The target is a Flavobacteriales protein containing an HPt (histidine phosphotransfer) domain, and the sequence used here may cover only that domain. The binding site lies across its helices and mixes hydrophobic side chains with arginines.

Target sequence: MDKHYDLTYLHQVFHGQEAKVRRIVALFVARAEVLDRQMMSCIRQSRLFDLHPVATTLSAGVRMLGLTSLESLVQDIERCSKERVDMHRLPALVSQLHGSLNAVCQSMSQDLARS

The binder is a nanobody with this starting sequence: QVQLVESGGGLVQPGGSLRLSCAASGSTDGISIVGWYRQAPGKQRELVAHIIGNVGTEYADSVKGRFTISRDNAKNTVYLQMNSLKPEDTAVYYCNEERVTLDVATFNIRRIYNSWGQGTQVTVSS

The predicted pose of the binder on its target:
Amino acid sequence: MDKHYDLTYLHQVFHGQEAKVRRIVALFVARAEVLDRQMMSCIRQSRLFDLHPVATTLSAGVRMLGLTSLESLVQDIERCSKERVDMHRLPALVSQLHGSLNAVCQSMSQDLARS
Amino acid sequence: QVQLVESGGGLVQPGGSLRLSCAASGSTDGISIVGWYRQAPGKQRELVAHIIGNVGTEYADSVKGRFTISRDNAKNTVYLQMNSLKPEDTAVYYCNEERVTLDVATFNIRRIYNSWGQGTQVTVSS
């Protein structure tokens, strides 16, 4: 079973304090749901330029949590919306990200419940 | 200003059950963290359980397996289901809501607000 995320960086930042790492993971799951809804709303309302700041925010979390399955998707959304190129791809990219992000967050939530 | 209304306390015999409710009115900004705390006479207030968003539940060791925290988003209410109650669970139970944002670039947490309920008495006695 492939690992969807990597907590090594968080453990380093919080000096191995497991309770703090768990708290941050739970907060990230909650935050990601908000960001996902924001991106889907942007697509529904054709506010494609508003995707850039949301994607930038998510990109930081993707890198820090080792969410490698999301990395190229978020980078493409970020680039297309920032540079205003290939914007016709954005609805499909956001839809694909929605599915992949949900899967990652479910994995994180399951792991939080097991400890 | 945010108002927290606690209910569900009372007198129950050992082995019994109670469900506490914490209903909030207020902003939907940020991530909601709700905790139940309790304070017995002459003791410090201690965390019993908390829930972050709809996940991230944590329990004090003394209540694991007996208490369950859950959230009903439609009612903006958090519940503490207390089963197999013991005399040592006797205390005033307080609800706390903290609303925060997470900066995903730094993982810094910024508090939007922090509010406490007035408490509800739970008494476990034969």
């Amino acid at each position: 079973m492939d690992k969807h995320y990597d907590l090594t960086y968080l453990h380093q930042v919080f000096h191995g304090q497991e309770a703090k790492v768990r708290r941050i993971v739970a907060l990230f799951v909650a935050r990601a749901e908000v960001l996902d809804r924001q991106m889907m709303s942007c697509i529904r309302q054709s506010r494609l330029f508003d995707l850039h700041p949301v994607a930038t925010t998510l990109s930081a979390g993707v890198r820090m949590l080792g969410l490698t399955s999301l990395e190229s998707l978020v980078q493409d959304i970020e680039r297309c919306s920032k540079e205003r190129v290939d914007m016709h791809r954005l609805p499909a990219l956001v839809s694909q990200l929605h599915g992949s992000l949900n899967a990652v967050c479910q994995s994180m939530s399951q792991d939080l419940a097991r400890s | 200003q945010v108002q927290l209304v606690e209910s569900g306390g009372g007198l129950v015999q050992p082995g019994g059950s109670l469900r506490l409710s914490c209903a909030a009115s207020g902003s939907t900004d940020g991530i909601s963290i709700v905790g139940w705390y309790r304070q017995a006479p002459g003791k410090q207030r201690e965390l019993v359980a908390h829930i972050i968003g709809n996940v991230g539940t944590e329990y004090a060791d003394s209540v694991k397996g007996r208490f369950t925290i859950s959230r009903d988003n439609a009612k903006n209410t958090v519940y503490l289901q207390m089963n197999s109650l013991k005399p040592e669970d006797t205390a005033v139970y307080y609800c706390n809501e903290e609303r925060v944002t997470l900066d995903v670039a730094t993982f810094n947490i910024r508090r939007i607000y922090n509010s406490w309920g007035q408490g509800t008495q739970v008494t476990v006695s034969s």

Residues are numbered sequentially along each chain, not by an antibody scheme. All structures are modelled, and every effect on binding is a computational judgment of the modelled interface, not a measurement.

At the outset, the nanobody's CDR1 and CDR2 loops lie along the target's helix from Arg22 to Arg31, while CDR3 also reaches the target's Leu10, Thr57, Met64 and Leu65. Each mutant is made from, and compared with, the best design so far, called the working design.

## Mutant 1: G53Y/T101D

Is G53Y/T101D predicted to bind worse than the starting design? No, it is predicted to bind better, and it becomes the working design.

In CDR2, Gly53 makes no lasting contact, whereas Tyr53 rests against the target's Ala30 and Glu33 and hydrogen-bonds to the glutamate. Position 101 in CDR3 has no stable contact as either threonine or aspartate. Nearby, the binder's Val100 picks up the target's Leu27. The tyrosine is the visible addition, but this pairing cannot show which replacement is responsible.

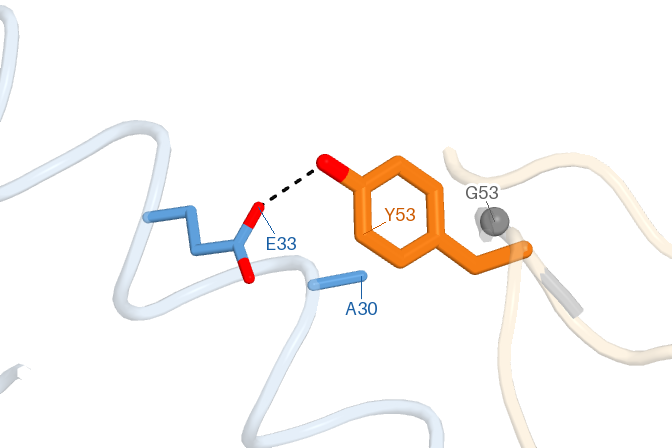
G53Y near the target's Ala30 and Glu33, with the old residue in gray, the new one in orange and target residues in blue. Throughout, dashed lines are the polar contacts of just the one model drawn; the text follows the consensus of the predictions, so the two can differ.

## Mutant 2: T57I/L102M/I109L

Is T57I/L102M/I109L expected to be a stronger binder than the working design? No, a far weaker one.

Position 57 in CDR2 only grazes the target's Arg22, before and after. In CDR3, Met102 keeps the leucine's contacts with the target's Leu27 and Phe28. Leu109 holds Leu27 but loses Arg23, and the binder's Val100 leaves Leu27. This hydrophobic patch may be sensitive to side-chain shape, though no single replacement can be blamed.

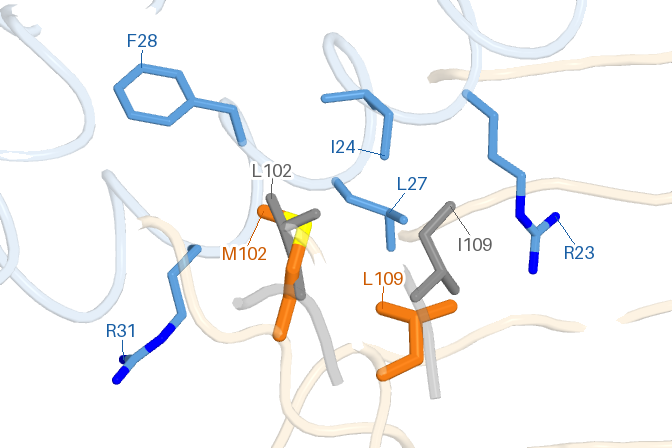
L102M and I109L with the target's Arg23, Ile24, Leu27, Phe28 and Arg31.

## Mutant 3: Y53V

Does Y53V make the nanobody a weaker binder in the model? Yes, much weaker.

Tyr53 meets the target's Ala30 and Glu33, but the valine mutant cannot be placed reliably, so its contacts are unknown. Valine branches right beside the backbone, which may suit this part of CDR2 poorly.

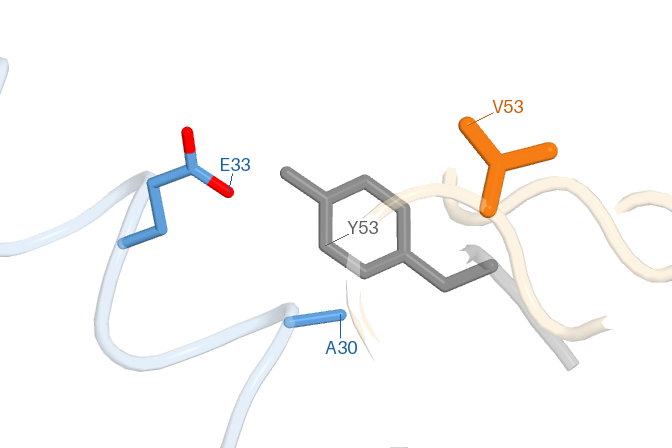
Y53V with the target's Ala30 and Glu33.

## Mutant 4: I109F

What happens to predicted binding with I109F? It likely drops sharply.

Ile109 in CDR3 nestles against the target's Arg23 and Leu27. With phenylalanine, the model finds no dependable binding arrangement. Both residues are hydrophobic, so the likely difficulty is fitting a broad, rigid ring where a compact side chain sits.

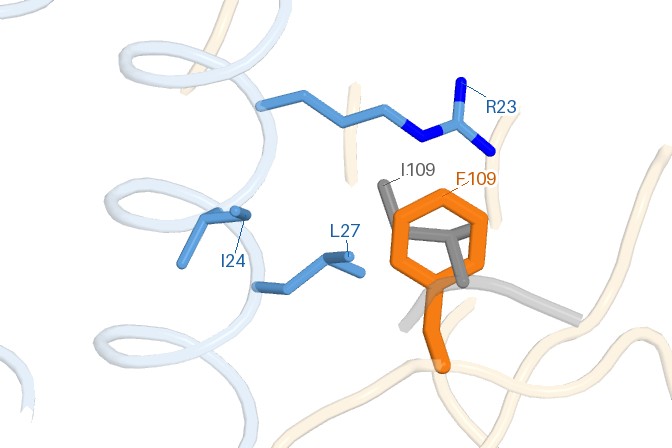
I109F with the target's Arg23, Ile24 and Leu27.

## Mutant 5: E58K

Is E58K computed to bind worse than the working design? Yes, far worse.

Glu58 in CDR2 forms a salt bridge with the target's Arg22. The lysine mutant's position on the target is uncertain, but reversing the charge would remove that attraction and could add repulsion.

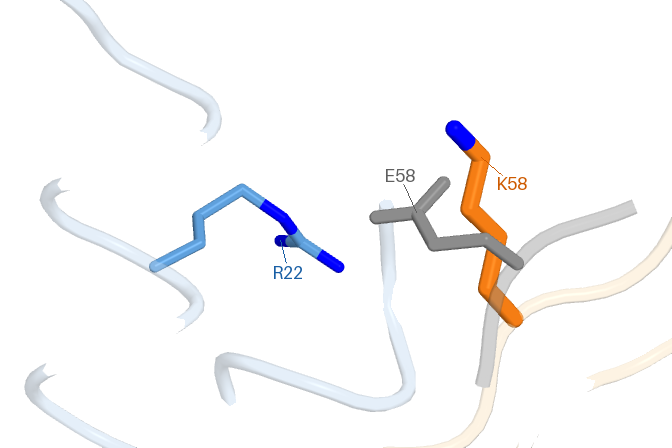
E58K with the target's Arg22.

## Mutant 6: V104M

Is V104M predicted to be a stronger binder than the working design? Yes, stronger, and it is carried forward.

In the working design, Val104 of CDR3 contacts just the target's Thr57. Met104 extends to Phe28, Arg31 and Gly61 as well, and its backbone hydrogen-bonds to that of Gly61. The binder's Phe107 also gains Gly61. A long, flexible, nonpolar side chain appears to fill space between the helices that valine leaves open.

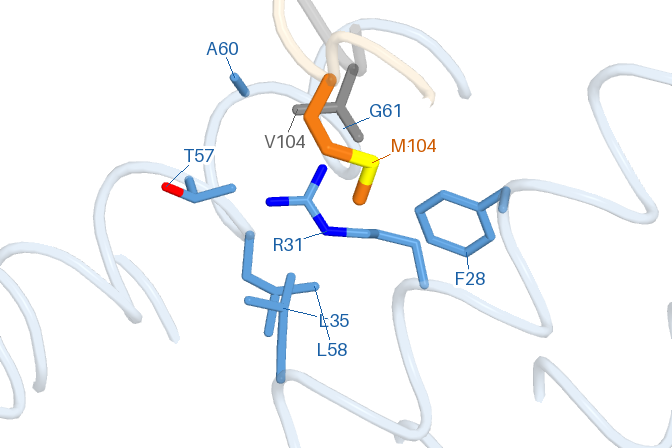
V104M among the target's Phe28, Arg31, Leu35, Thr57, Leu58, Ala60 and Gly61.

## Mutant 7: A105W

Does A105W weaken predicted binding? No, it is essentially unchanged, so the working design keeps alanine.

Ala105 in CDR3 merely brushes the target's Ala60 and Met64. Trp105 spreads over the target's Thr56, Thr57 and Ala60, but the binder's Met104 loses its backbone hydrogen bond. The gain and loss may cancel.

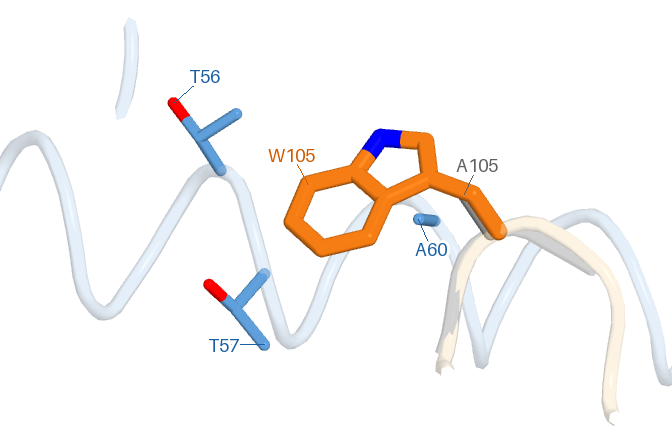
A105W with the target's Thr56, Thr57 and Ala60.

## Mutant 8: Y53G

What happens to modelled binding when Y53G restores the original glycine? It likely stays put, and Tyr53 is retained.

Glycine gives up the hydrogen bond to the target's Glu33 and only skims Ala30, while the binder's Val55 gains the target's Val29. The tyrosine's contacts therefore seem dispensable, at least with Met104 present. This suggests that Y53V suffers from valine's own shape more than from the missing ring.

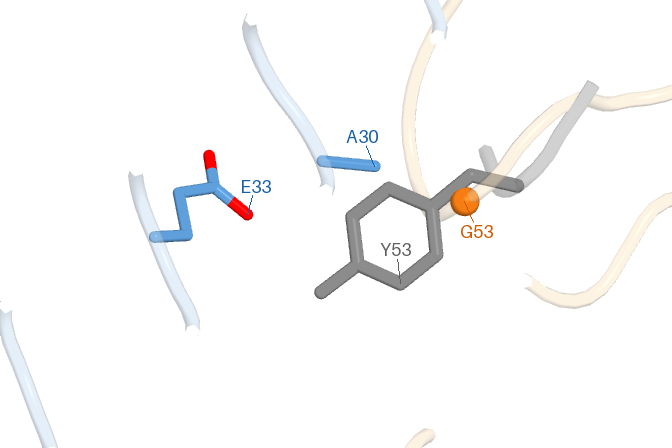
Y53G with the target's Ala30 and Glu33.

## Mutant 9: I52L/R111Q

Is I52L/R111Q expected to bind worse than the working design? Yes, worse.

Ile52 in CDR2 lies against the target's Arg23, Ala26 and Leu27, and leucine loses Arg23. Position 111 in CDR3 has no persistent contact either way. A poorer fit at 52 is plausible, although an indirect effect of removing the binder's arginine cannot be excluded.

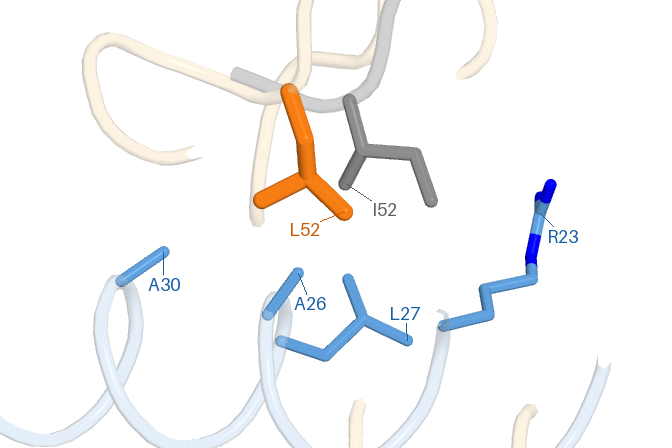
I52L with the target's Arg23, Ala26, Leu27 and Ala30.

## Mutant 10: L102G/M104E

Is L102G/M104E a stronger binder than the working design in the model? No, it is far weaker.

Gly102 keeps a backbone hydrogen bond to the target's Arg31 but abandons Leu27 and Phe28. Glu104 touches Leu27 and forms a salt bridge with Arg31, giving up methionine's hold on Phe28, Thr57 and Gly61. The binder's Asp101 also pairs with Arg31, while its Glu98 loses the target's Arg23. The new charge pairs apparently cannot repay the combined loss of hydrophobic packing.

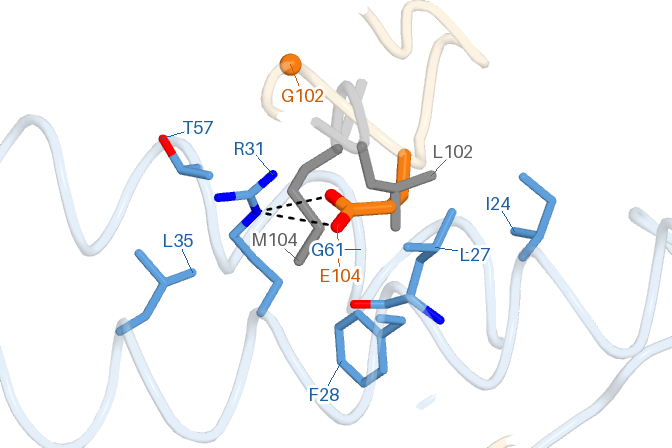
L102G and M104E with the target's Ile24, Leu27, Phe28, Arg31, Leu35, Thr57 and Gly61.

## Mutant 11: T57S/A105M

Does T57S/A105M make the nanobody a weaker predicted binder? No, binding is about the same, and neither replacement is kept.

The binder's Ser57, like threonine, stays at the fringe of the target's Arg22. Met105 makes firmer contact with the target's Ala60 than alanine does, but the binder's Met104 again loses its backbone hydrogen bond. This may be the same trade seen with tryptophan.

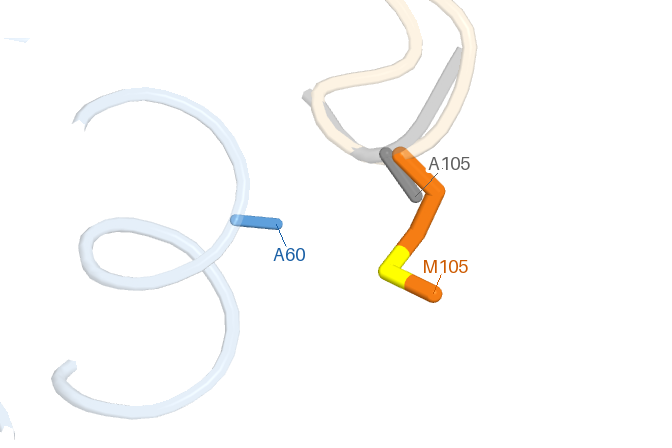
A105M with the target's Ala60.

## Mutant 12: A105S

What happens to computed binding with A105S? It likely holds level, leaving the working design as it is.

Serine, like alanine, is only in glancing contact with the target's Ala60 and Met64. Tolerance of both small polar and large nonpolar residues suggests that position 105 lies at the rim of the interface.

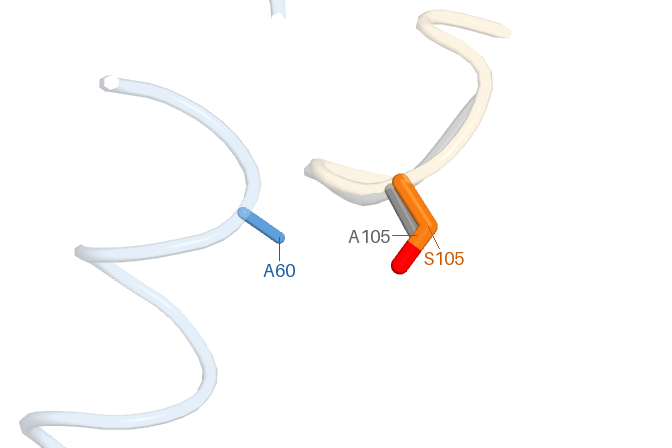
A105S with the target's Ala60.

## Mutant 13: G56L/A105W/I112L

Is G56L/A105W/I112L predicted to bind worse than the working design? No, better, and all three replacements are carried forward.

In CDR2, Gly56 hardly reaches the target's Ala26, whereas Leu56 sits against both Ala26 and Arg22. Trp105 again covers the target's Thr56, Thr57 and Ala60. The binder's position 112 in CDR3 remains without a regular partner. The predicted gain comes despite losing Met104's backbone hydrogen bond and the salt bridge from the binder's Glu98 to the target's Arg23.

Since A105W alone is neutral, Leu56 is an appealing explanation, but it is not tested separately.

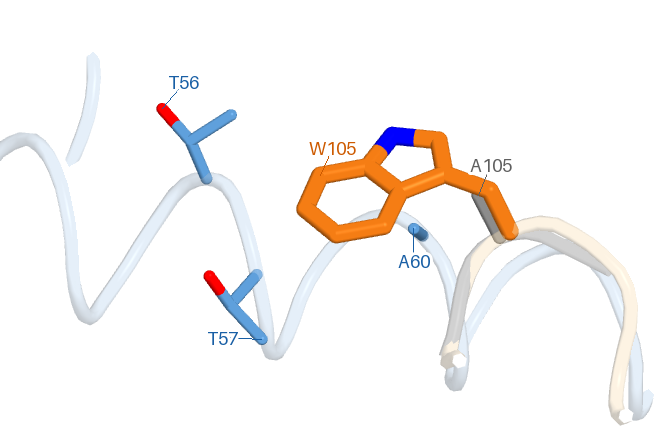
A105W with the target's Thr56, Thr57 and Ala60.

## Mutant 14: Y53G/M104V/W105L

Is Y53G/M104V/W105L expected to be a stronger binder than the working design? No, weaker.

Gly53 loses the tyrosine's contact with the target's Ala30. Val104 keeps the target's Phe28 and Thr57 and adds Ala60, but falls short of Arg31 and Gly61. Leu105 retains only Ala60 from tryptophan's footprint. The earlier single replacements make the loss of Met104 the likeliest cause, though the others may contribute.

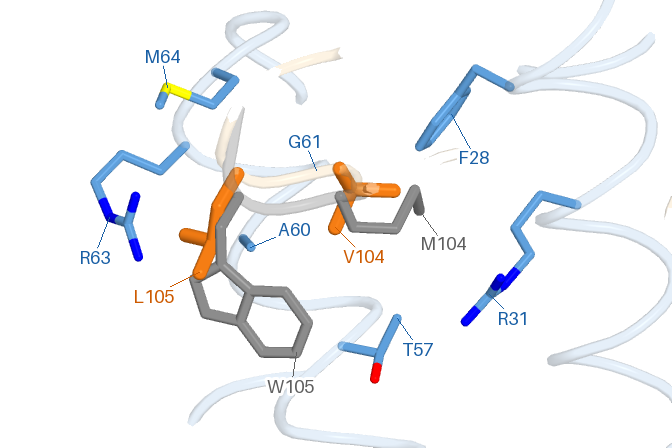
M104V and W105L with the target's Phe28, Arg31, Thr57, Ala60, Gly61, Arg63 and Met64.

## Mutant 15: Y53M/L56W

Does Y53M/L56W make the nanobody a weaker binder in the model? Yes, weaker.

Met53 touches the target's Ala30, as tyrosine does. Trp56 keeps Ala26 but leaves Arg22 for the target's Val25, Ser109 and Leu112, and the binder's Ile52 loses the target's Arg23. The large ring may push CDR2 out of its preferred seat, but its effect cannot be separated from the methionine's.

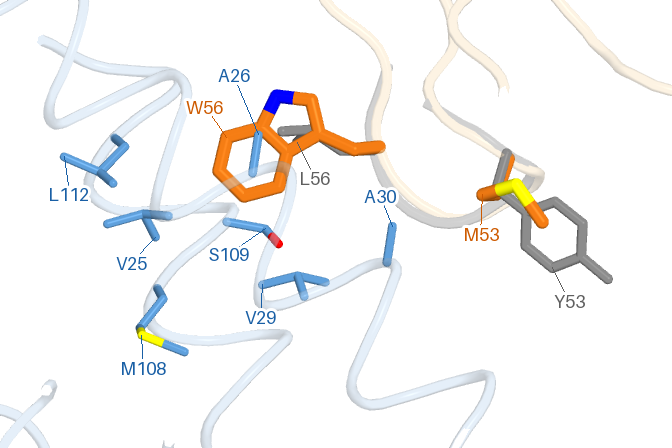
Y53M and L56W, with the old binder laid onto the new pose, near the target's Val25, Ala26, Val29, Ala30, Met108, Ser109 and Leu112.

## Mutant 16: R99A

What happens to predicted binding with R99A? It likely stays put, and the replacement is not adopted.

Neither arginine nor alanine at this CDR3 position engages the target consistently. The neighboring Glu98 regains its salt bridge with the target's Arg23, with no evident benefit.

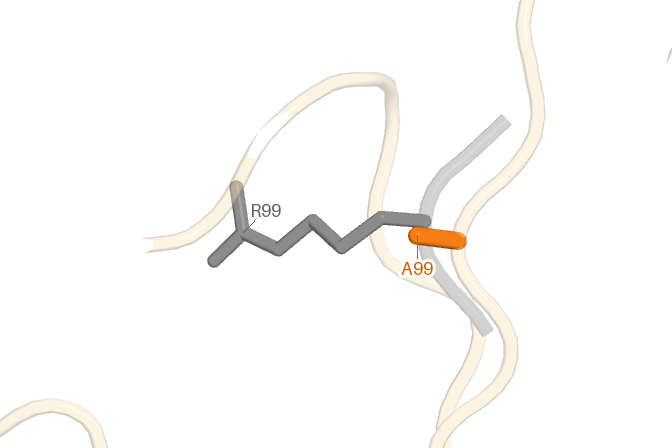
R99A, with no target residue close enough to be drawn.

## The final design

The best design overall is mutant 13, which carries G53Y/G56L/T101D/V104M/A105W/I112L relative to the start. It is predicted to bind far better than the starting nanobody, and its interface is modelled with confidence.

Final sequence: QVQLVESGGGLVQPGGSLRLSCAASGSTDGISIVGWYRQAPGKQRELVAHIIYNVLTEYADSVKGRFTISRDNAKNTVYLQMNSLKPEDTAVYYCNEERVDLDMWTFNIRRLYNSWGQGTQVTVSS

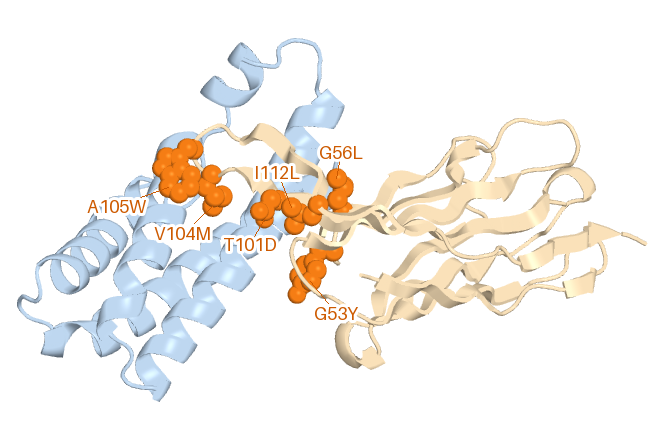
The whole final complex, with the target in pale blue, the binder in pale orange and side chains that differ from the start as orange spheres.

## What this target wants

The predictions favor close hydrophobic packing around the target's Leu27 and Phe28. The binder's Ile31, Ile52, Val100, Leu102 and Ile109 surround Leu27, while Phe107 spans the target's Leu10, Ile24, Phe28, Gly61, Met64 and Leu65. Ile31, Val100 and Phe107 are never varied, so their importance is inferred from contacts alone. The clearest isolated gain is methionine at binder position 104, long enough to reach from the target's Phe28 and Arg31 to its Thr57 and Gly61.

In CDR2, the predictions favor an acidic residue at 58 facing the target's Arg22, and probably a medium-sized hydrophobic residue such as leucine at 56. Position 53 accepts tyrosine or glycine, 105 accepts a wide range of sizes, and 99 can do without its arginine. The salt bridge from the binder's Glu98 to the target's Arg23 appears optional.

The predictions disfavor lysine at binder position 58, valine at 53 and phenylalanine at 109. Combinations that put tryptophan at 56, swap isoleucine for leucine at 52 or 109, or trade the nonpolar side chains at 102 and 104 for glycine and glutamate also fare poorly. On this surface, a well-fitted side chain seems to count for more than an extra contact or salt bridge.